# Shaping a helical minibinder against a cyanovirin-N domain-containing protein

The binder covers a mostly helical surface on its target, a cyanovirin-N domain-containing protein from leotiomyceta. A leucine and a phenylalanine from neighbouring helices form a hydrophobic patch, bordered by a lysine on one side and acidic residues on the other.

Target sequence: MKPSTIFISAISYVSLASSAAIANPDDSLNALEKRSCFKTGASYGAEKAAANKAALTACSGALTGTYSKRETRVKCYPIGNNKVVMLTIGLTGKNAPSSRTIYSQECFDGLSKEIECSKGGDTTYGNWRYRADPNEGSC

Starting binder, 82 residues: DNSLLIQLKKQLKILQRQLKTQKKRLAFVKNVIKEEERKGGDKDEIKRLKKVRKESKKRIASLEIQIIITKILIKIHLYLNQ

In silico complex, binder last:
């Protein structure tokens, strides 16, 4: 009786094909990298939501677009209570191509992860460096 | 051996965590848009924010599909090895 052999072969083929389709080259692997939080410096405090809105504003325009290899862009946003957030994106990762475009979703995802660090963070995921750093003062 | 099952379960956990995070971010984007519309904010900024919302919804839909596929693969693997 060989019905289980036929089922195993057919289902194994579907499993292998679907497993290959699951491999998401950028998003799934990038989510595995650990965020590097700053240990010292100013904290967001009550202004963390304002910092996240600043990242959303930056990622709807100024920090998106096509970067050259090693190019870094920095924006400063007031977040209230005499605090600002300094937002950085750079195409500075290992093996970065000569140019690459970052879009709003990847931009906001990367900066939002760094803003979850109460004193800020600076992490490179694949080709992209993301930094979000709260500071006292004004831009 | 169950190394594929372990990998599939690990991938499922990663996808589910990503989905939860993306839904939280979408909720934040929706609230920012609502507040900007309420206070009569800059129309061009609101348009850009709505593009971000659209991209976030596409990301969430893709994650939901990947989660469904991964769950099906886990069920098939368990059936074939049980």
């Amino acid at each position: 009786m060989k019905p289980s052999t036929i089922f195993i072969s057919a289902i194994s083929y579907v499993s292998l094909a679907s497993s290959a389709a699951i491999a998401n080259p950028d998003d799934s692997l990038n989510a595995l990298e650990k965020r590097s939080c700053f240990k010292t410096g100013a904290s967001y405090g009550a202004e963390k939501a304002a910092a996240n809105k600043a990242a959303l504003t930056a990622c709807s325009g100024a920090l998106t677009g096509t970067y050259s290899k090693r190019e870094t862009r920095v924006k400063c946003y007031p977040i209230g209570n005499n605090k600002v957030v300094m937002l950085t994106i750079g195409l500075t990762g290992k093996n970065a191509p000569s140019s690459r475009t970052i879009y709003s979703q990847e931009c906001f995802d990367g900066l939002s992860k760094e803003i979850e660090c109460s004193k800020g963070g600076d992490t490179t995921y694949g080709n992209w460096r993301y930094r979000a750093d709260p500071n006292e003062g004004s831009c | 051996d169950n190394s594929l099952l372990i990998q599939l379960k690990k991938q499922l956990k990663i996808l589910q965590r990503q989905l939860k995070t993306q839904k939280k971010r979408l909720a934040f984007v929706k609230n920012v848009i609502k507040e900007e519309e309420r206070k009569g904010g800059d129309k061009d900024e609101i348009k850009r924010l709505k593009k971000v919302r659209k991209e976030s919804k596409k990301r969430i839909a893709s994650l939901e599909i990947q989660i469904i596929i991964t769950k099906i693969l886990i069920k098939i693997h368990l059936y074939l090895n049980q």

From the binder's first helix, Phe28, Val29 and Val32 gather around target Leu56, with Phe28 also reaching Phe108, while Gln22 and Arg25 engage target Asp109. The second helix brings Leu49 and Val52 against Leu56. Every structure here, and every gain, loss or lack of change, is a computational estimate rather than a measurement. Each round is compared with the baseline, the best design up to that point.

## Round 1: R48L

The swap R48L, in the second helix, is predicted to be deleterious. Arg48 rests against target Ser60, whereas the leucine variant cannot be placed reliably on the target. A long side chain with a polar tip may suit this hydroxyl-bearing spot better than a branched hydrocarbon. Arg48 stays.

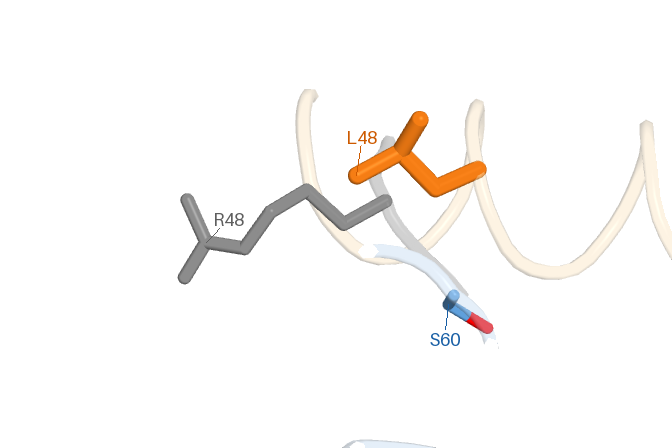
R48L beside target Ser60, with the old side chain in gray, the new one in orange and the target in blue. In every panel, a dashed line is a polar contact in that particular model; the text goes by what most predictions agree on, which may be fewer bonds.

## Round 2: F28M

Predicted binding is reduced by F28M, in the first helix. Phe28 spans target Asn52, Lys53, Leu56 and Phe108, and with methionine no convincing arrangement emerges. Both residues are hydrophobic, so the ring's breadth and rigidity probably matter for bridging the two target helices. The baseline keeps Phe28.

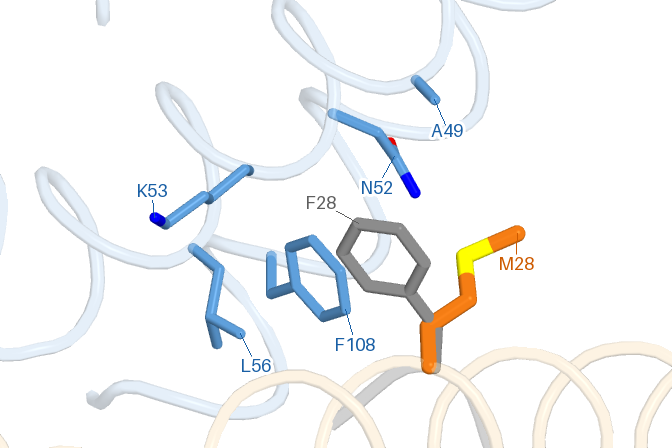
F28M laid onto the earlier pose, among target Asn52, Lys53, Leu56 and Phe108.

## Round 3: V52F

With V52F, in the second helix, the modelled interaction gets much stronger. Valine touches target Leu56 and Ser60. Phenylalanine gives up Ser60 but keeps Leu56, extends to Ser104, Gln105 and Phe108, and makes a backbone hydrogen bond with Gln105. The ring seems to fill space that valine leaves open.

The binder also shifts: its Arg59 gains a salt bridge to target Asp109, while its Arg25 lets go of Ser112 and Glu116. This variant becomes the baseline.

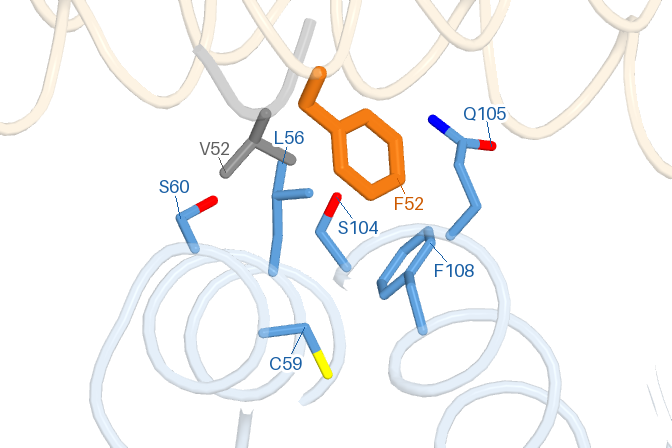
V52F with target Leu56, Ser60, Ser104, Gln105 and Phe108.

## Round 4: S56M, R59K and E64K

Together, the second-helix swaps S56M, R59K and E64K are predicted to be beneficial. Met56 only grazes target Gln105, as serine does, and position 64 has no lasting contact either way. Arg59's hydrogen bond to target Asn24 and salt bridge to Asp109 give way to a lysine that pairs with Asp27 and lies against Gln105.

Elsewhere, binder Gln22, Arg25 and Phe28 pick up target Gln105, Ser112 and Ala49, respectively. Binder Phe52 loses its backbone hydrogen bond, and Glu55 releases target Ser104 and Gln105. No single swap can take the credit, and all three are carried forward.

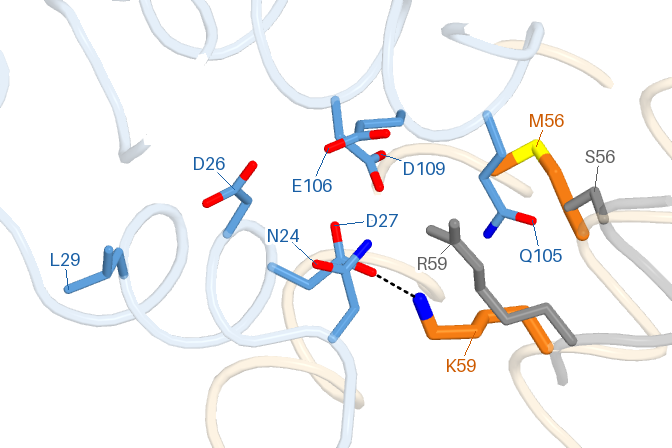
R59K and S56M with target Asn24, Asp27, Gln105 and Asp109.

## Round 5: I14A

The modelled interface deteriorates with I14A, in the first helix. Ile14 nestles against target Ser28 and Leu32, which alanine appears too short to reach. The binder moves, its Arg17 losing a hydrogen bond to the backbone of target Ala31. A new contact between binder Leu73 and target Val14 apparently cannot compensate, and Ile14 is retained.

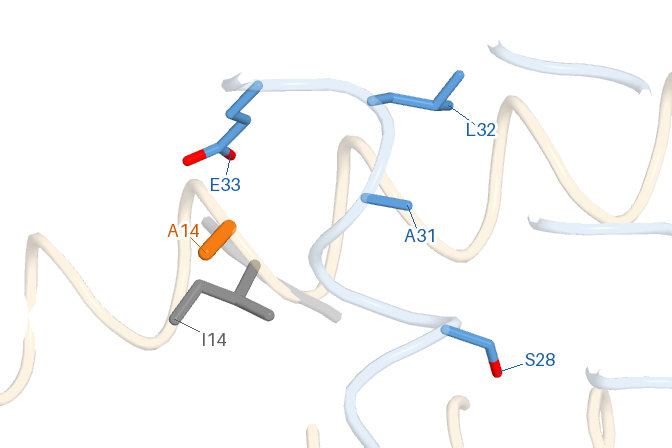
I14A near target Ser28, Ala31 and Leu32.

## Round 6: Q66V

Q66V, in the second helix, is predicted to be neutral. Neither side chain engages the target consistently. Binder Arg17 again loses its bond to target Ala31, which suggests that the previous round's penalty comes mainly from the missing isoleucine packing. The baseline stands.

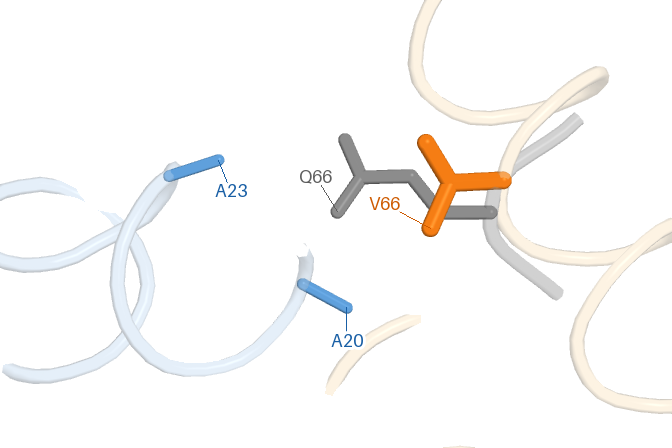
Q66V with target Ala20 and Ala23.

## Round 7: E45D, F52W and L73F

Combining E45D, F52W and L73F in the second helix is predicted to be very harmful. In the baseline, Glu45 skims target Lys53 and Thr57, Phe52 occupies the hydrophobic patch, and Leu73 leans on target Tyr13. The variant has no dependable placement and is dropped. Tryptophan may be too large where phenylalanine fits, but either accompanying swap could also be responsible.

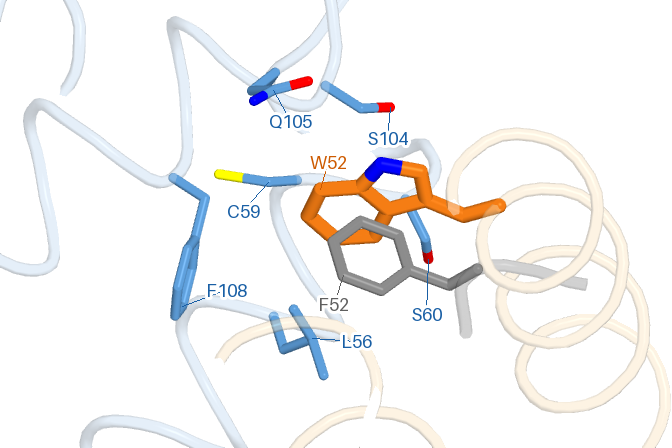
F52W among target Leu56, Ser104, Gln105 and Phe108.

## Round 8: K39W

With K39W, late in the first helix, the modelled interaction gets weaker. Lys39 sits near target Lys53, a potentially repulsive pairing, and tryptophan removes that charge without finding a partner. As the binder shifts, its Arg25 gains a salt bridge to target Glu116 and its Leu73 meets Val14. These contacts do not explain the loss. Lys39 stays.

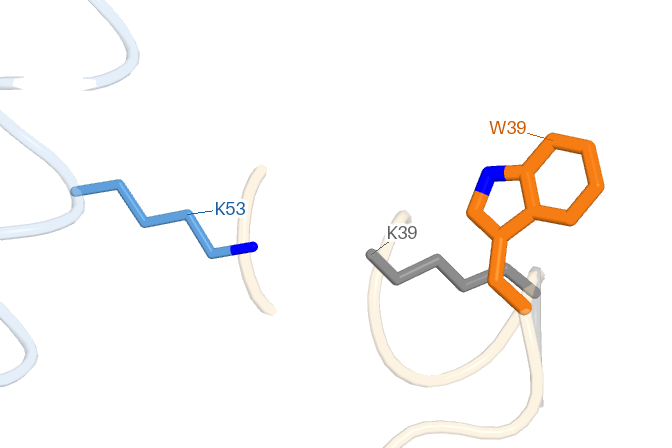
K39W beside target Lys53.

## Round 9: Y79D

Predicted binding is unchanged by Y79D, near the end of the second helix. Tyrosine only brushes target Met1, and aspartate makes no persistent contact, so there is probably little to lose here. The swap is not adopted.

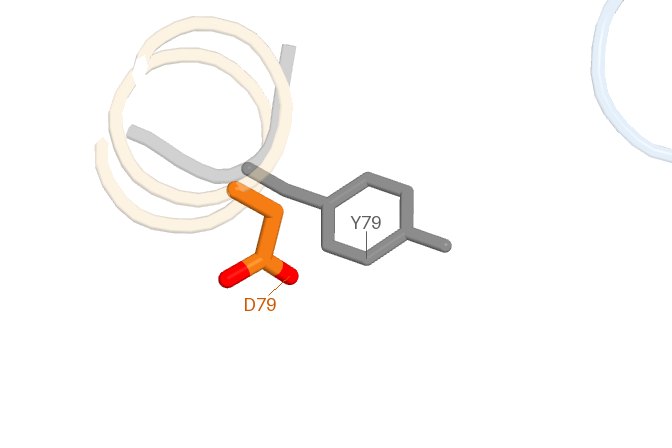
Y79D with the old binder laid onto the new pose and no target residue close enough to draw.

## Round 10: R25G, I69K and L80R

With R25G in the first helix and I69K and L80R in the second, the modelled interface deteriorates sharply. Arg25 lies along target Phe108, Asp109 and Ser112, holding Asp109 through both a salt bridge and a hydrogen bond to its backbone. Ile69 and Leu80 lightly touch target Leu16 and Ile6, respectively.

The variant cannot be positioned with confidence and is discarded. Glycine is the natural suspect, since it removes the arginine side chain and tends to destabilize helices, but its effect cannot be separated from those of the two new charges.

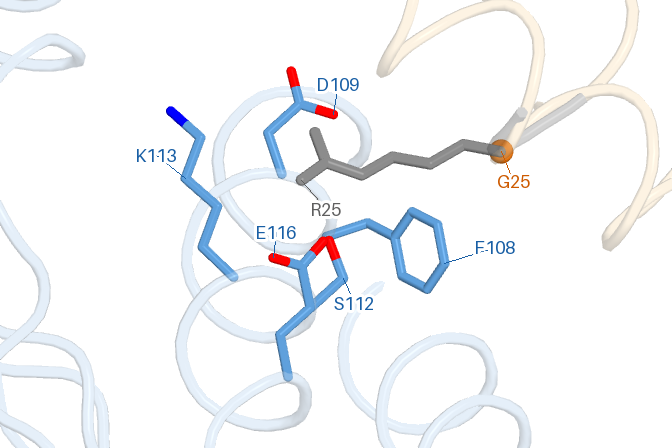
R25G with target Phe108, Asp109, Ser112 and Glu116.

## Round 11: I76Y

The second-helix swap I76Y is predicted to be harmless. Isoleucine has no stable partner in this baseline, and tyrosine just reaches target Ile8. The binder shifts and its Lys59 pairs with target Asp109, but with no net gain the baseline is kept.

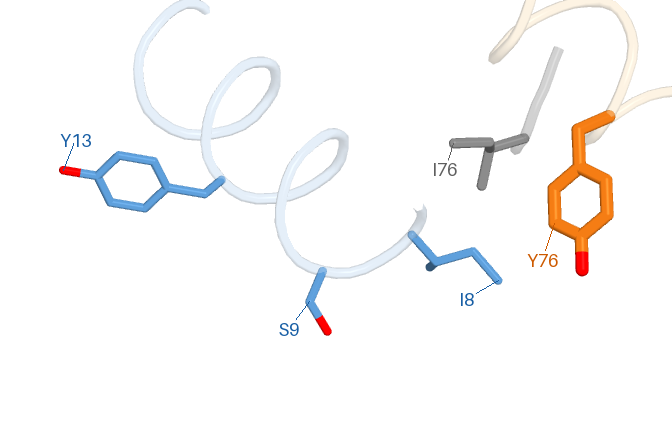
I76Y near target Ile8, Ser9 and Tyr13.

## Round 12: K10R, R17I and Q66L

K10R and R17I in the first helix, with Q66L in the second, leave predicted binding unchanged. Position 10 still grazes target Leu32, and position 66 remains unengaged. Ile17 replaces arginine's hydrogen bond to the backbone of target Ala31 with packing against the same residue, another sign that this bond is dispensable. None of these swaps is kept.

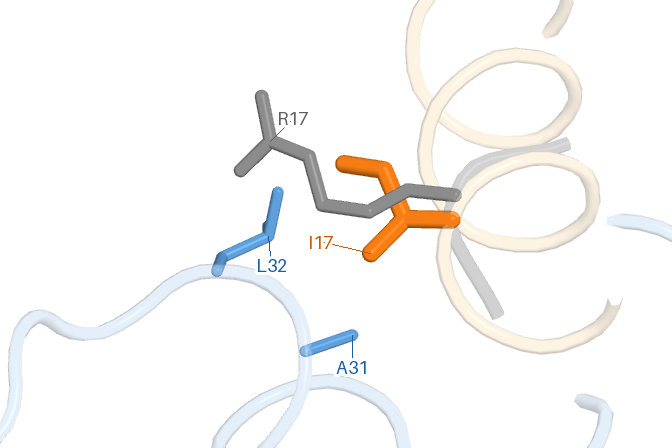
R17I beside target Ala31 and Leu32.

## Round 13: V32F

V32F, in the first helix, is predicted to be strongly deleterious. Val32 fits against target Lys53 and Leu56, and the phenylalanine variant yields no trustworthy complex. The same substitution helps at position 52, but here valine probably fills the available space already, so a ring would push the surfaces apart. Val32 remains.

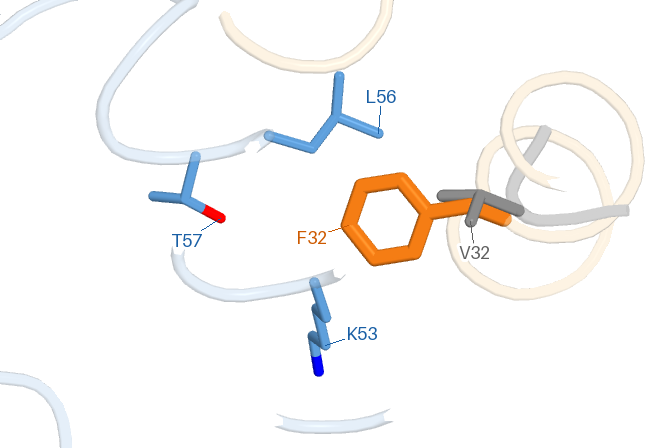
V32F with target Lys53, Leu56 and Thr57.

## Round 14: H77F

The modelled interaction holds steady with H77F, in the second helix. Histidine rests on target Tyr13, while phenylalanine finds no regular partner. The binder shifts and its Arg17 loses the bond to target Ala31. The histidine contact appears to contribute little, and the baseline does not change.

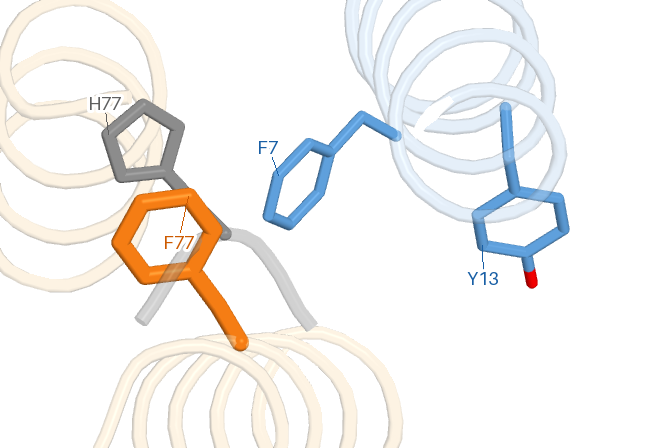
H77F near target Phe7 and Tyr13.

## Round 15: L49F

Predicted binding is improved by L49F, one helical turn from binder Phe52. Leucine contacts target Leu56, and phenylalanine covers Thr57 as well. Nearby, binder Glu36 now packs against target Lys53, and binder Glu45 hydrogen-bonds to Thr57. The broader ring plausibly extends the buried surface and helps these polar neighbours settle. Phe49 joins the baseline.

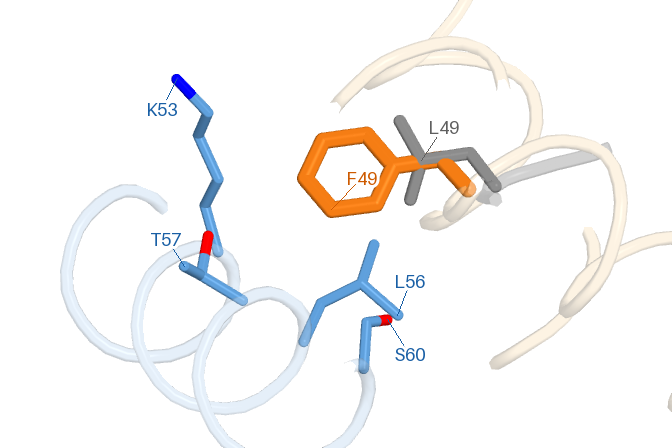
L49F with target Lys53, Leu56, Thr57 and Ser60.

## Round 16: K59R

K59R, which restores the starting residue in the second helix, is predicted to be neutral. Lys59 now simply lies against target Gln105, whereas arginine forms salt bridges with Asp27 and Asp109. In the shifted complex, binder Phe52 regains its backbone bond to Gln105 and binder Leu73 leaves target Leu16.

Exposed salt bridges often barely repay the cost of shedding water, which may apply here. The result also cautions against crediting lysine alone for round 4. Lys59 stays.

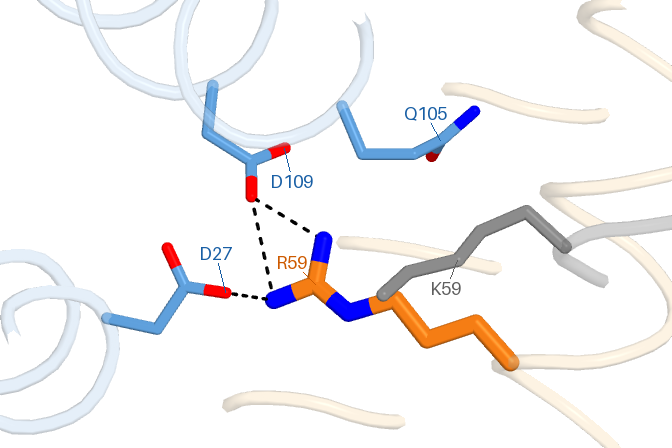
K59R with target Asp27, Gln105 and Asp109.

## Round 17: Q18V

The first-helix swap Q18V is predicted to be harmless. Glutamine sits against target Ala31, which the shorter valine scarcely reaches, and binder Ile14 loses touch with target Ser28. This region seems to tolerate some loosening, but the swap offers no advantage and is left out.

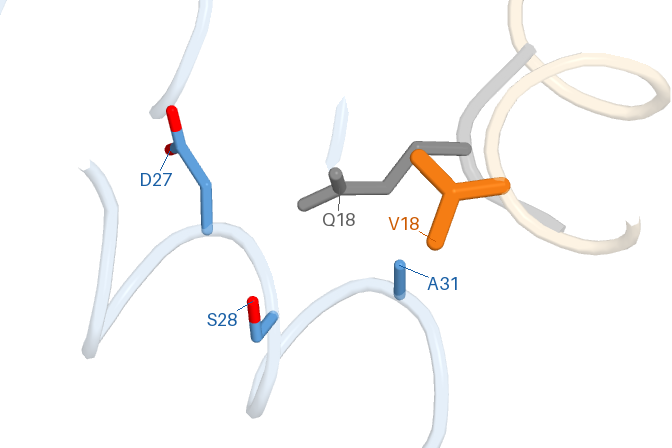
Q18V near target Asp27, Ser28 and Ala31.

## Round 18: L4F

With L4F, early in the first helix, predicted binding is unchanged. Leucine's packing against target Tyr13 gives way to a glancing contact with Phe7. As the binder moves, its Lys59 pairs with target Asp109, while its Ile14 and Leu73 lose Ser28 and Leu16, respectively. These changes may be minor or may cancel, and Leu4 is retained.

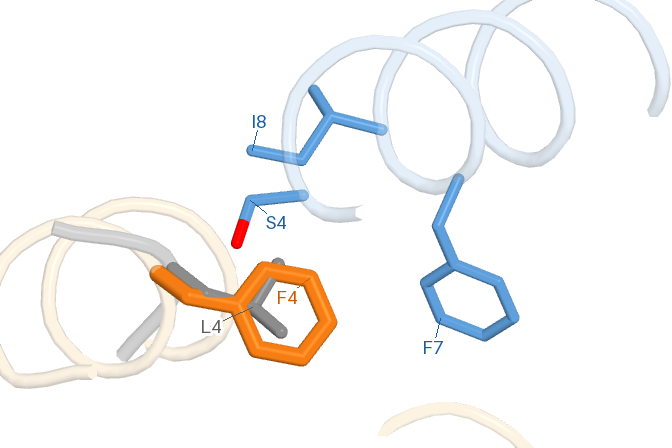
L4F with the old binder laid onto the new pose, near target Ser4, Phe7 and Ile8.

## What this target wants from a binder

The best design overall comes from round 15 and carries L49F, V52F, S56M, R59K and E64K. Its predicted binding is greatly improved over the start, and its interface is modelled with confidence.

Final binder: DNSLLIQLKKQLKILQRQLKTQKKRLAFVKNVIKEEERKGGDKDEIKRFKKFRKEMKKKIASLKIQIIITKILIKIHLYLNQ

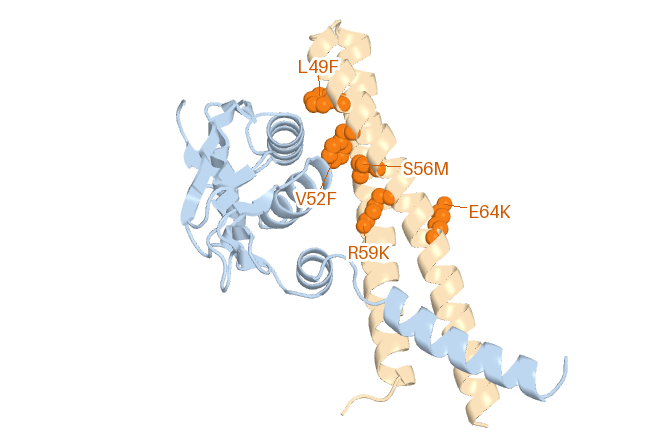
The final complex, with the target in pale blue, the binder in pale orange and side chains that differ from the start as orange spheres.

The predictions favor close hydrophobic packing around target Leu56 and Phe108. Phenylalanine is preferred at binder positions 28, 49 and 52, with the largest gain at 52, while position 32 suits a compact valine. Farther along the first helix, position 14 favors isoleucine's reach toward target Leu32.

Around this core, the favored design keeps long polar side chains: Arg25 and Gln22 at target Asp109, Glu36 at Lys53, Glu45 at Thr57 and Arg48 at Ser60. Of these, only Arg48 is tested alone. Position 59 accepts lysine or arginine, and positions 4, 10, 17, 18, 66, 76, 77 and 79 tolerate the swaps tried without benefit.

The models argue against a ring at binder position 32, methionine at 28, alanine at 14, leucine at 48 and tryptophan at 39. They also strongly disfavor the combinations containing F52W or R25G, although neither swap is isolated. Overall, they reward side chains sized to the central patch more consistently than extra salt bridges around it.